Engineer: What stands out at this site is an arginine sitting on a helix among acidic side chains. The target is a putative DNA-binding protein from Alloprevotella, and the binder is a nanobody. Here are the sequences I have, with residues numbered straight along each chain.

Target: MSINFRFFRASGRVANGGSHYVRPVVNNVLTLNDLAARVESETSFSVSDVKGLVEAFQKYIAVELSLGHSVRIDGLGTFSSALSGKVECSKEGRLRLRRPRVRTVNFRPAVALMRRFGETTFRAEAGAPLTYANPQRDELLEKLRDLGAQQTCFLASDVMRATGMSRDRTYARLRQFVDEGTLLNVGTRRRAVYRLP

Starting nanobody: EVQLVESGGGLVQAGESLRLSCAASGSIDLYNSIGWYRQPPGKQREGVAAIFKYNRIFYAESVKGRFAISKANAKNTVYLQMNSLRPEDTAVYYCKVFAADATYWGQGTQVTVSS

A model of the two together, with the target as the first chain:
Amino acid sequence: MSINFRFFRASGRVANGGSHYVRPVVNNVLTLNDLAARVESETSFSVSDVKGLVEAFQKYIAVELSLGHSVRIDGLGTFSSALSGKVECSKEGRLRLRRPRVRTVNFRPAVALMRRFGETTFRAEAGAPLTYANPQRDELLEKLRDLGAQQTCFLASDVMRATGMSRDRTYARLRQFVDEGTLLNVGTRRRAVYRLP
Amino acid sequence: EVQLVESGGGLVQAGESLRLSCAASGSIDLYNSIGWYRQPPGKQREGVAAIFKYNRIFYAESVKGRFAISKANAKNTVYLQMNSLRPEDTAVYYCKVFAADATYWGQGTQVTVSS
Repeated sequence: MSINFRFFRASGRVANGGSHYVRPVVNNVLTLNDLAARVESETSFSVSDVKGLVEAFQKYIAVELSLGHSVRIDGLGTFSSALSGKVECSKEGRLRLRRPRVRTVNFRPAVALMRRFGETTFRAEAGAPLTYANPQRDELLEKLRDLGAQQTCFLASDVMRATGMSRDRTYARLRQFVDEGTLLNVGTRRRAVYRLP
Repeated sequence: EVQLVESGGGLVQAGESLRLSCAASGSIDLYNSIGWYRQPPGKQREGVAAIFKYNRIFYAESVKGRFAISKANAKNTVYLQMNSLRPEDTAVYYCKVFAADATYWGQGTQVTVSS
């Protein structure tokens, strides 16, 4: 079992000895139908059983998170909610959260899942290291719109993944967009969370 | 809709070989799975071998090392090479496809292995 990866090159002067990073090469995206077909072939569960179970898990995980619980599925991982909203503080020091919502659902893999990678090998994909992207404004805005259609709120790390920009370039360009009003920071200064207006 | 045409069954003696074919109407690279099930006399249908999307392969333990599944994408055809046949392999063999949220079966081909 092997994961191919590629090197990427930082394109700025800011790197202090760490001018490269790696990303896995995604060969294919398997769907639930693809996994269900394998389960049906190897077990007594049908495709319908697998799909029905996943649908039930979606429903009940959302219910239990909405009740303020986290959900731990041993062998797979733990689901928890992450909130967004505006924290306001009164003159008396009372805190209030305005327009709260579930920003996303976090997933922490189980130790048992992570142990399954113990026999995984890694292979560098052939070719020269890629450079960090520096998309023009229009291209960057298009990528942000695409990201915003997938997730209402997103982090700088999500933007880095979608665009291929360096960490420093990502923060600089997102800060500029927030300063202009082109993008909103709905998190804090230290833990920015972005969305489109 | 997927149409499946099976061929290659027959009567053979123990230790002999047969090759089954299943011609599909669509591009077999796009299917979630394509493969073979069998129904022995008086028993429930059981999985034999399958090729999944992106070419992962499954074999039932009872046929590992004796049977080989393969495909020819240009012909939209899946093959089951059955070597070292045993009387226990006697069954109706069915081609099965899972694609587009639906399951499709061939009409079956009889394989009979005499001792």

Analyst: That arginine is the target's Arg38, with Asp34, Glu40 and Glu42 nearby and a loop, Asn28 to Thr31, alongside. Every structure and outcome we discuss is calculated from modelled interfaces, not measured in an experiment, so whether any of these designs really binds is unknown. The starting nanobody is the first reference.

Engineer: Two changes in CDR2 come first: F52Y and F58W. Classify this variant as affinity-enhancing, affinity-reducing or neutral.

Analyst: Affinity-enhancing, by prediction, so it becomes the reference. Phe52 packs against the target's Ala37, Arg38 and Ser41. Tyr52 keeps Arg38 and Ser41, gives up Ala37, and adds packing and a hydrogen bond to Glu42. Trp58 stays on Ser41 and Glu42, as Phe58 does. The likely reason is that tyrosine offers a polar hydroxyl where phenylalanine has none, though the larger Trp58 may contribute too.

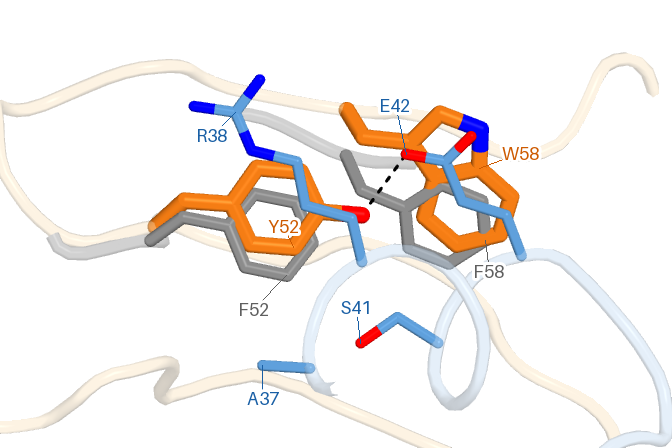
F52Y and F58W beside the target's Ala37, Arg38, Ser41 and Glu42, with old side chains in gray, new ones in orange and target residues in blue. Here and below, any dashes link polar atoms that lie close in one sampled model; the text goes by what most predictions agree on, which may be fewer bonds.

Engineer: Next, S33A in CDR1 with A99L and T103S in CDR3. Can this variant out-bind the reference?

Analyst: No, it is predicted to tie, and the reference stays. Ser33 has only marginal contact with the target's Ala37 and Ser41, and Ala33 keeps just the touch on Ala37. Residue 99 makes no steady contact as alanine or leucine, and Thr103 loses only a faint brush with Glu40. Binder Phe98 shifts from Asn33 towards Ala37 and Glu40. The changed side chains probably sit too far from the main contacts to matter much.

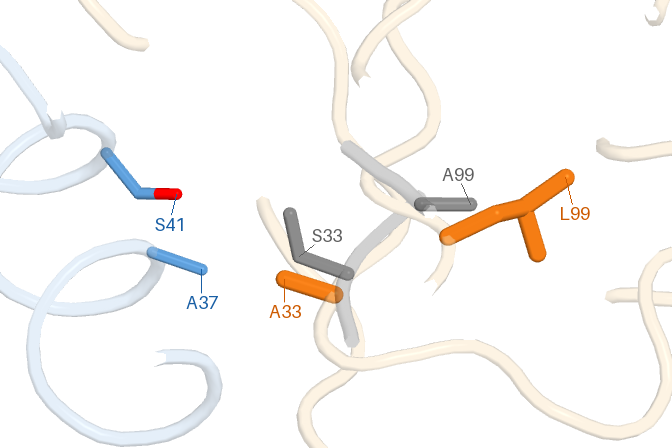
S33A and A99L, drawn with the target's Ala37 and Ser41.

Engineer: Now Y52R and K53R in CDR2, plus F98Y in CDR3. Would ordering it give me a better binder than I have now?

Analyst: No, a much worse one is expected, and the reference stays. The model finds no placement it trusts, so the new contacts can't be read. At stake are Tyr52's packing on Arg38, Ser41 and Glu42, its hydrogen bond to Glu42, and Phe98's packing on Asn33 and Val47. One plausible cause is Y52R, which puts a positive charge beside the target's Arg38, but the three changes aren't separated.

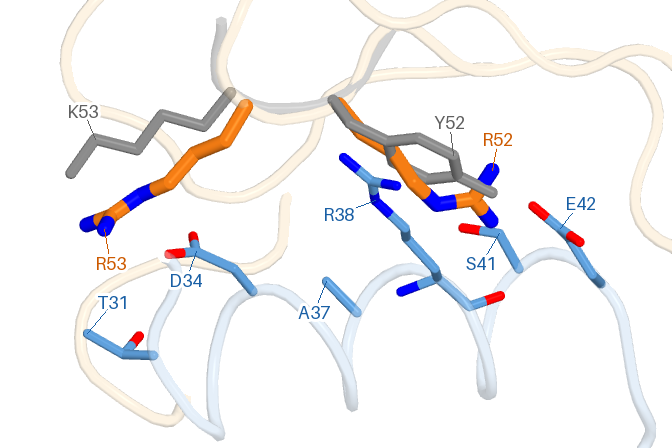
Y52R and K53R laid onto the earlier design's pose, near the target's Asp34, Arg38, Ser41 and Glu42.

Engineer: What about K53T in CDR2 with K96R and D101N in CDR3? How would they change engagement with the target?

Analyst: They are predicted to weaken it, so the reference stays. Several contacts actually hold up: Thr53 packs on and hydrogen-bonds to Asp34, where Lys53 only grazes it, and Arg96 keeps Lys96's salt bridge with Glu40. But Asp101 pairs its charge with the target's Lys51, while Asn101 offers only hydrogen bonds, to Asn33 and Lys51. Losing that charge pairing may explain the drop, though Tyr52 also stops packing on Glu42.

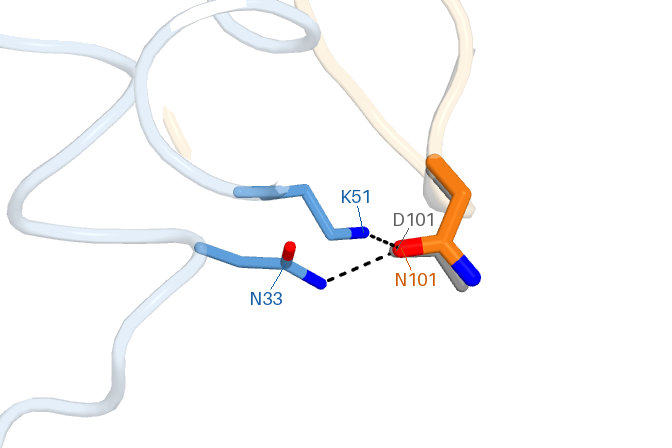
D101N beside the target's Asn33 and Lys51.

Engineer: Then R56D and W58Y in CDR2, with F98L in CDR3. Is that expected to be affinity-enhancing or affinity-reducing?

Analyst: Expected to be reducing, and the reference stays. On paper R56D looks attractive: Arg56 sits close to the like-charged Arg38, whereas Asp56 forms a salt bridge with it. Tyr58 still packs on Ser41 and Glu42, and Ala100's backbone gains a hydrogen bond to Asn33. Leu98 reaches Ala37 and Val47 but not Asn33. The smaller, non-aromatic Leu98 and the smaller Tyr58 may cost more than the new salt bridge returns, but the contacts don't settle it.

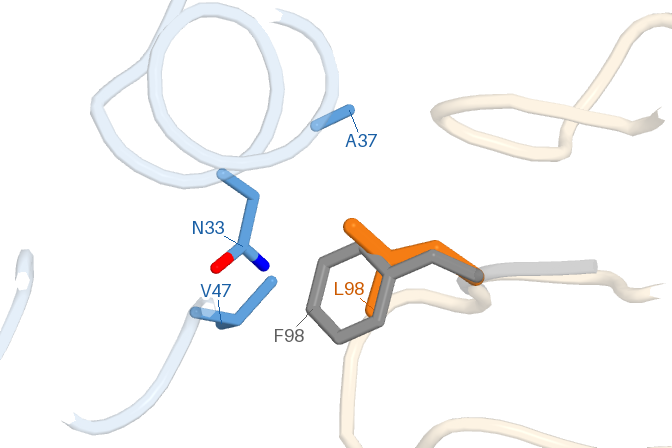
F98L beside the target's Asn33, Ala37 and Val47.

Engineer: Try N32F in CDR1 with Y52M in CDR2. Enhancing, reducing or neutral?

Analyst: Affinity-reducing, and by a wide margin in the prediction. The reference stays. Asn32 packs on the target's Asn33 and hydrogen-bonds to Asp34; Tyr52 hydrogen-bonds to Glu42. Neither phenylalanine nor methionine has a side chain that can replace those hydrogen bonds, which is a likely reason. The modelled complex is too uncertain to show what the new residues do instead.

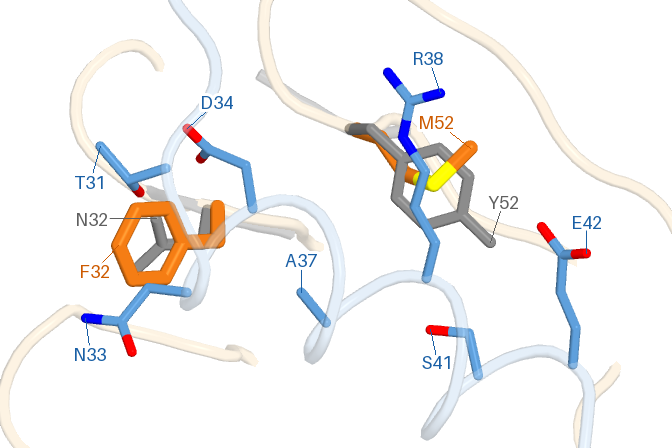
N32F and Y52M laid onto the earlier design's pose, near the target's Asn33, Asp34, Arg38 and Glu42.

Engineer: S33D in CDR1, with A50L and Y54F in CDR2. Can that variant out-bind the reference?

Analyst: No, it is predicted to fall far short, and the reference stays. Ser33 and Ala50 have only slight contact with the target, while Tyr54 packs on Asn28 and Leu30. Y54F is a mild change that keeps the ring, so suspicion falls on the charge added by S33D or the bulk added by A50L. That is only an inference, since the predicted pose is unreliable.

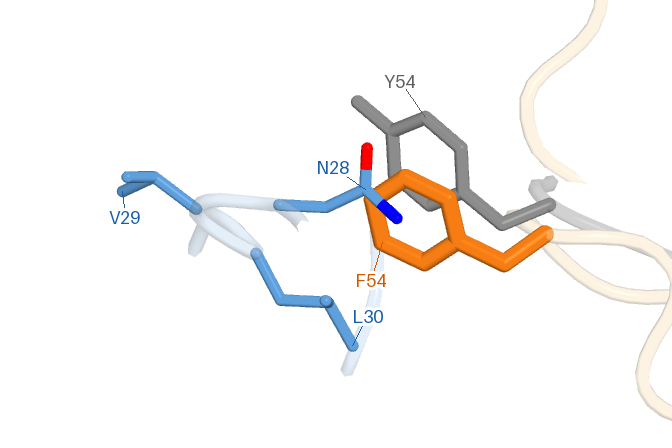
Y54F laid onto the earlier design's pose, near the target's Asn28, Val29 and Leu30.

Engineer: W58R in CDR2, with F98I and T103K in CDR3. Would ordering this give me a better binder?

Analyst: No, a far worse binder is predicted, so the reference stays. Trp58 packs on Ser41 and Glu42, and Phe98 on Asn33 and Val47. An arginine might seem suited to acidic Glu42, yet no dependable pose shows that pairing. Losing two aromatic side chains at once is the likeliest problem, with T103K's share unknown.

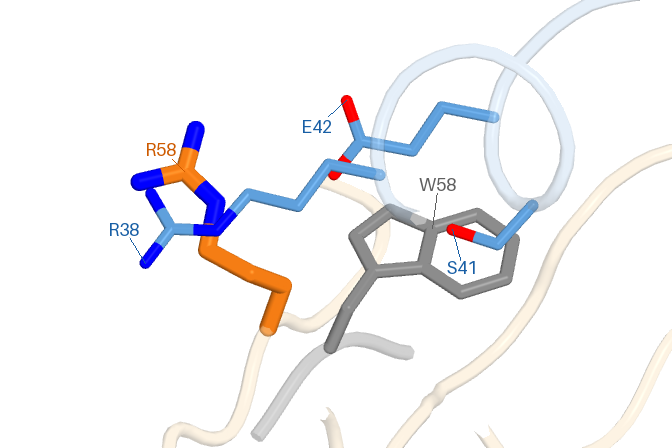
W58R beside the target's Arg38, Ser41 and Glu42.

Engineer: Now Y52S and Y54T in CDR2, plus D101P in CDR3. How does engagement change?

Analyst: It weakens greatly, according to the prediction, and the reference stays. Tyr52 and Tyr54 cover Arg38, Ser41 and Glu42 on the helix and Asn28 and Leu30 on the loop; Asp101 pairs with Lys51. The variant swaps two aromatic rings for small side chains and removes a negative charge, which plausibly strips away too much together. The model can't place the result with confidence.

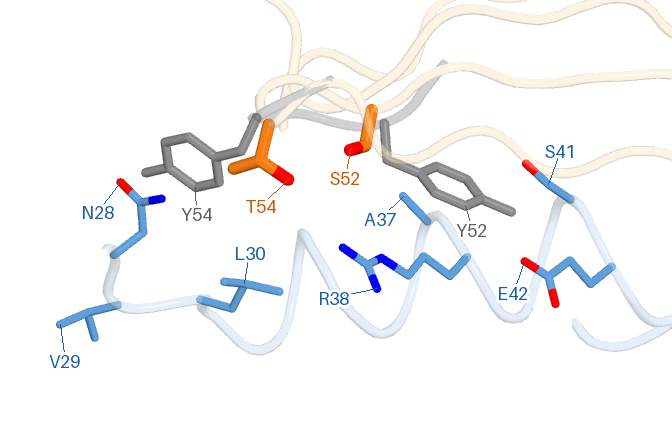
Y52S and Y54T laid onto the earlier design's pose, near the target's Asn28, Leu30, Arg38 and Glu42.

Engineer: Y54F again, this time with F98D in CDR3. Enhancing or reducing?

Analyst: Expected to be strongly reducing; the reference stays. Phe98 packs on Asn33 and on the greasy Val47. Aspartate brings a charge and no ring, a poor match for Val47, so F98D is the likelier culprit. Still, the two changes come together and the pose isn't trustworthy.

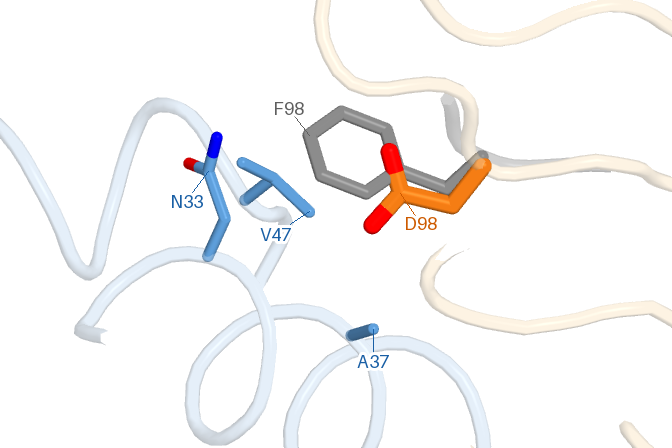
F98D laid onto the earlier design's pose, near the target's Asn33, Ala37 and Val47.

Engineer: Y52F in CDR2 with D101Y in CDR3. How do you classify it?

Analyst: Affinity-reducing, again with a large predicted loss, so the reference stays. Y52F gives up the hydroxyl, but the starting design already carries Phe52 and is modelled in contact. That makes D101Y, which removes the negative charge facing Lys51, the stronger suspect. No reliable pose is available to confirm it.

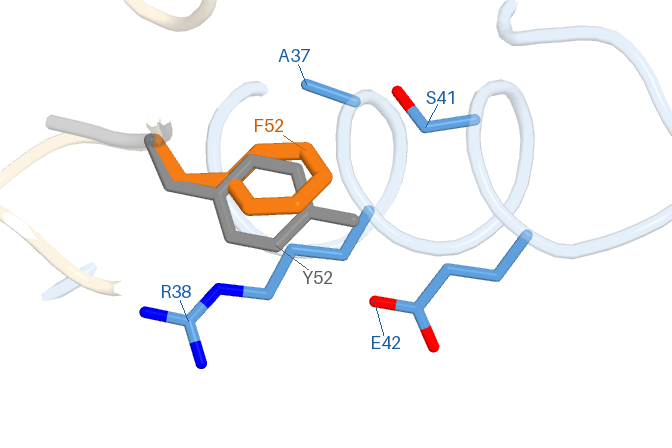
Y52F laid onto the earlier design's pose, near the target's Ala37, Arg38, Ser41 and Glu42.

Engineer: Three CDR2 changes: K53R, Y54F and R56P. Can this one out-bind the reference?

Analyst: Yes, it is predicted to, and it becomes the new reference. Arg53 forms a salt bridge with Asp34, which Lys53 only grazes. Phe54 packs on Asn28 and Leu30 just as Tyr54 does. Pro56 barely meets Arg38, and Tyr52 loses its packing on Glu42. The gain probably comes from better charge matching: one new opposite-charge pair, and no Arg56 beside Arg38. Which matters more isn't isolated.

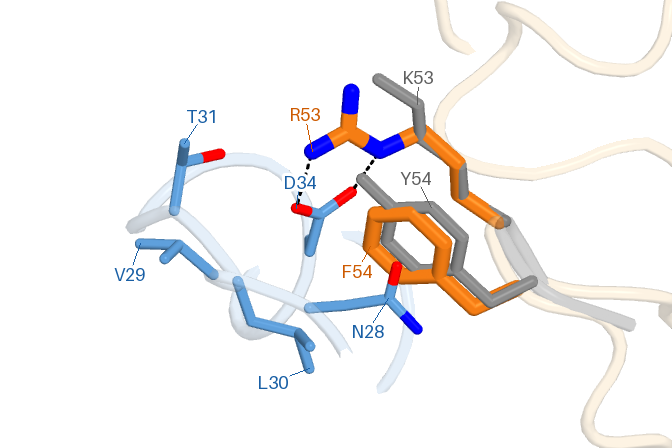
K53R and Y54F near the target's Asn28, Leu30 and Asp34.

Engineer: On that reference, S33A in CDR1 with A100G and A102D in CDR3. Would it give me a better binder?

Analyst: Yes, a better binder is predicted, and the reference moves to this variant. Gly100's backbone hydrogen-bonds to the target's Asn33, where Ala100 has no steady contact. Ala33 still only skims Ala37, and residue 102 stays off the target. Elsewhere, Tyr52 packs on Glu42 again, Arg53's backbone hydrogen-bonds to Arg38, and Phe98 trades Asn33 for Ala37. Glycine's small size may help the loop settle, but credit can't be assigned to one change.

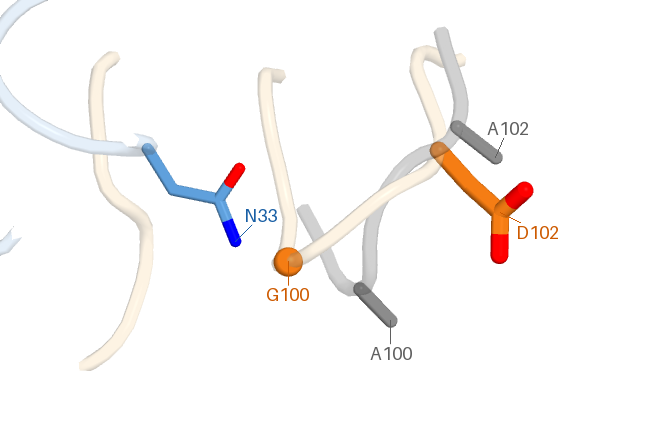
A100G and A102D near the target's Asn33.

Engineer: N32R in CDR1 and K96L in CDR3. How would they change engagement?

Analyst: They are predicted to weaken it severely, so the reference stays. Asn32 packs on Asn33 and Asp34 and hydrogen-bonds to Asp34; Lys96 holds a salt bridge with Glu40. Uncharged Leu96 can't form that bridge, a probable part of the loss. Why Arg32 fails to compensate near acidic Asp34 isn't visible, because the pose is unsettled.

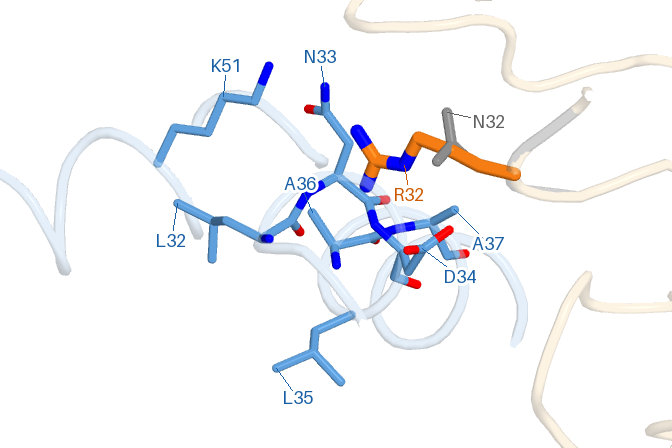
N32R laid onto the earlier design's pose, near the target's Asn33, Asp34 and Lys51.

Engineer: L30S in CDR1, with A99L and T103S in CDR3. Enhancing or reducing?

Analyst: Expected to be neither, so the reference stays. None of these three positions has steady contact with the target before or after the change, which probably explains the flat result.

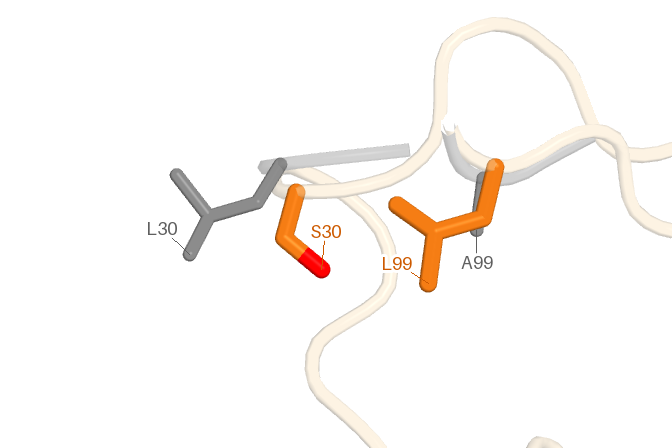
L30S and A99L, with no target residue close enough to be drawn.

Engineer: Which design stands at the end?

Analyst: The one carrying S33A, A100G and A102D on top of the earlier CDR2 changes. It is predicted to be far better than the start, with moderate confidence in its modelled interface.

Final nanobody: EVQLVESGGGLVQAGESLRLSCAASGSIDLYNAIGWYRQPPGKQREGVAAIYRFNPIWYAESVKGRFAISKANAKNTVYLQMNSLRPEDTAVYYCKVFAGDDTYWGQGTQVTVSS

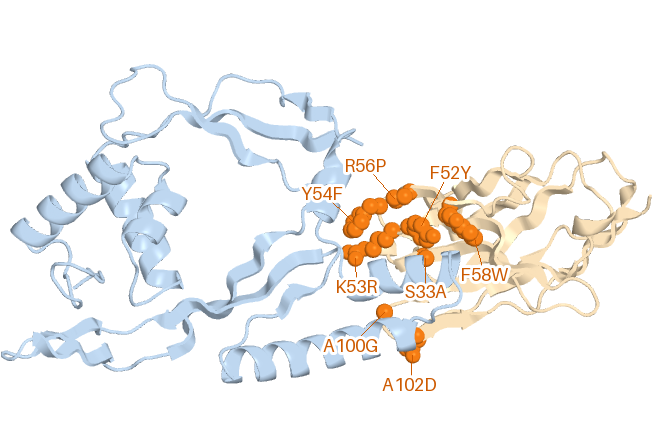
The whole final complex, target in pale blue and binder in pale orange, with side chains that differ from the start shown as orange spheres.

Engineer: So what does this target want from a binder?

Analyst: The predictions favor aromatic side chains along the helix and loop, framed by matched charges. At 52, tyrosine suits Arg38, Ser41 and Glu42; arginine, methionine and serine all appear in heavily losing variants. At 58, tryptophan is favored on Ser41 and Glu42, and at 54 an aromatic ring on Asn28 and Leu30, with phenylalanine matching tyrosine's contacts. Keep phenylalanine at 98, since every replacement tried there loses, though always in company.

For charge, they favor arginine at 53 for Asp34, a basic residue at 96 for Glu40, and aspartate at 101 for Lys51. Asparagine at 32 serves Asp34 better than the phenylalanine or arginine variants do. Glycine at 100 accompanies a gain, but its backbone bond alone is no guarantee: Ala100 makes the same one in a losing variant.

Avoid placing positive charge against Arg38, and be wary of stripping out several anchors together. A new salt bridge doesn't ensure a gain either, as R56D shows. Positions 30 and 99 look permissive for the changes tried, as does serine at 103. Most of these changes were tested in groups, so treat each lesson as a lead to isolate, not a rule.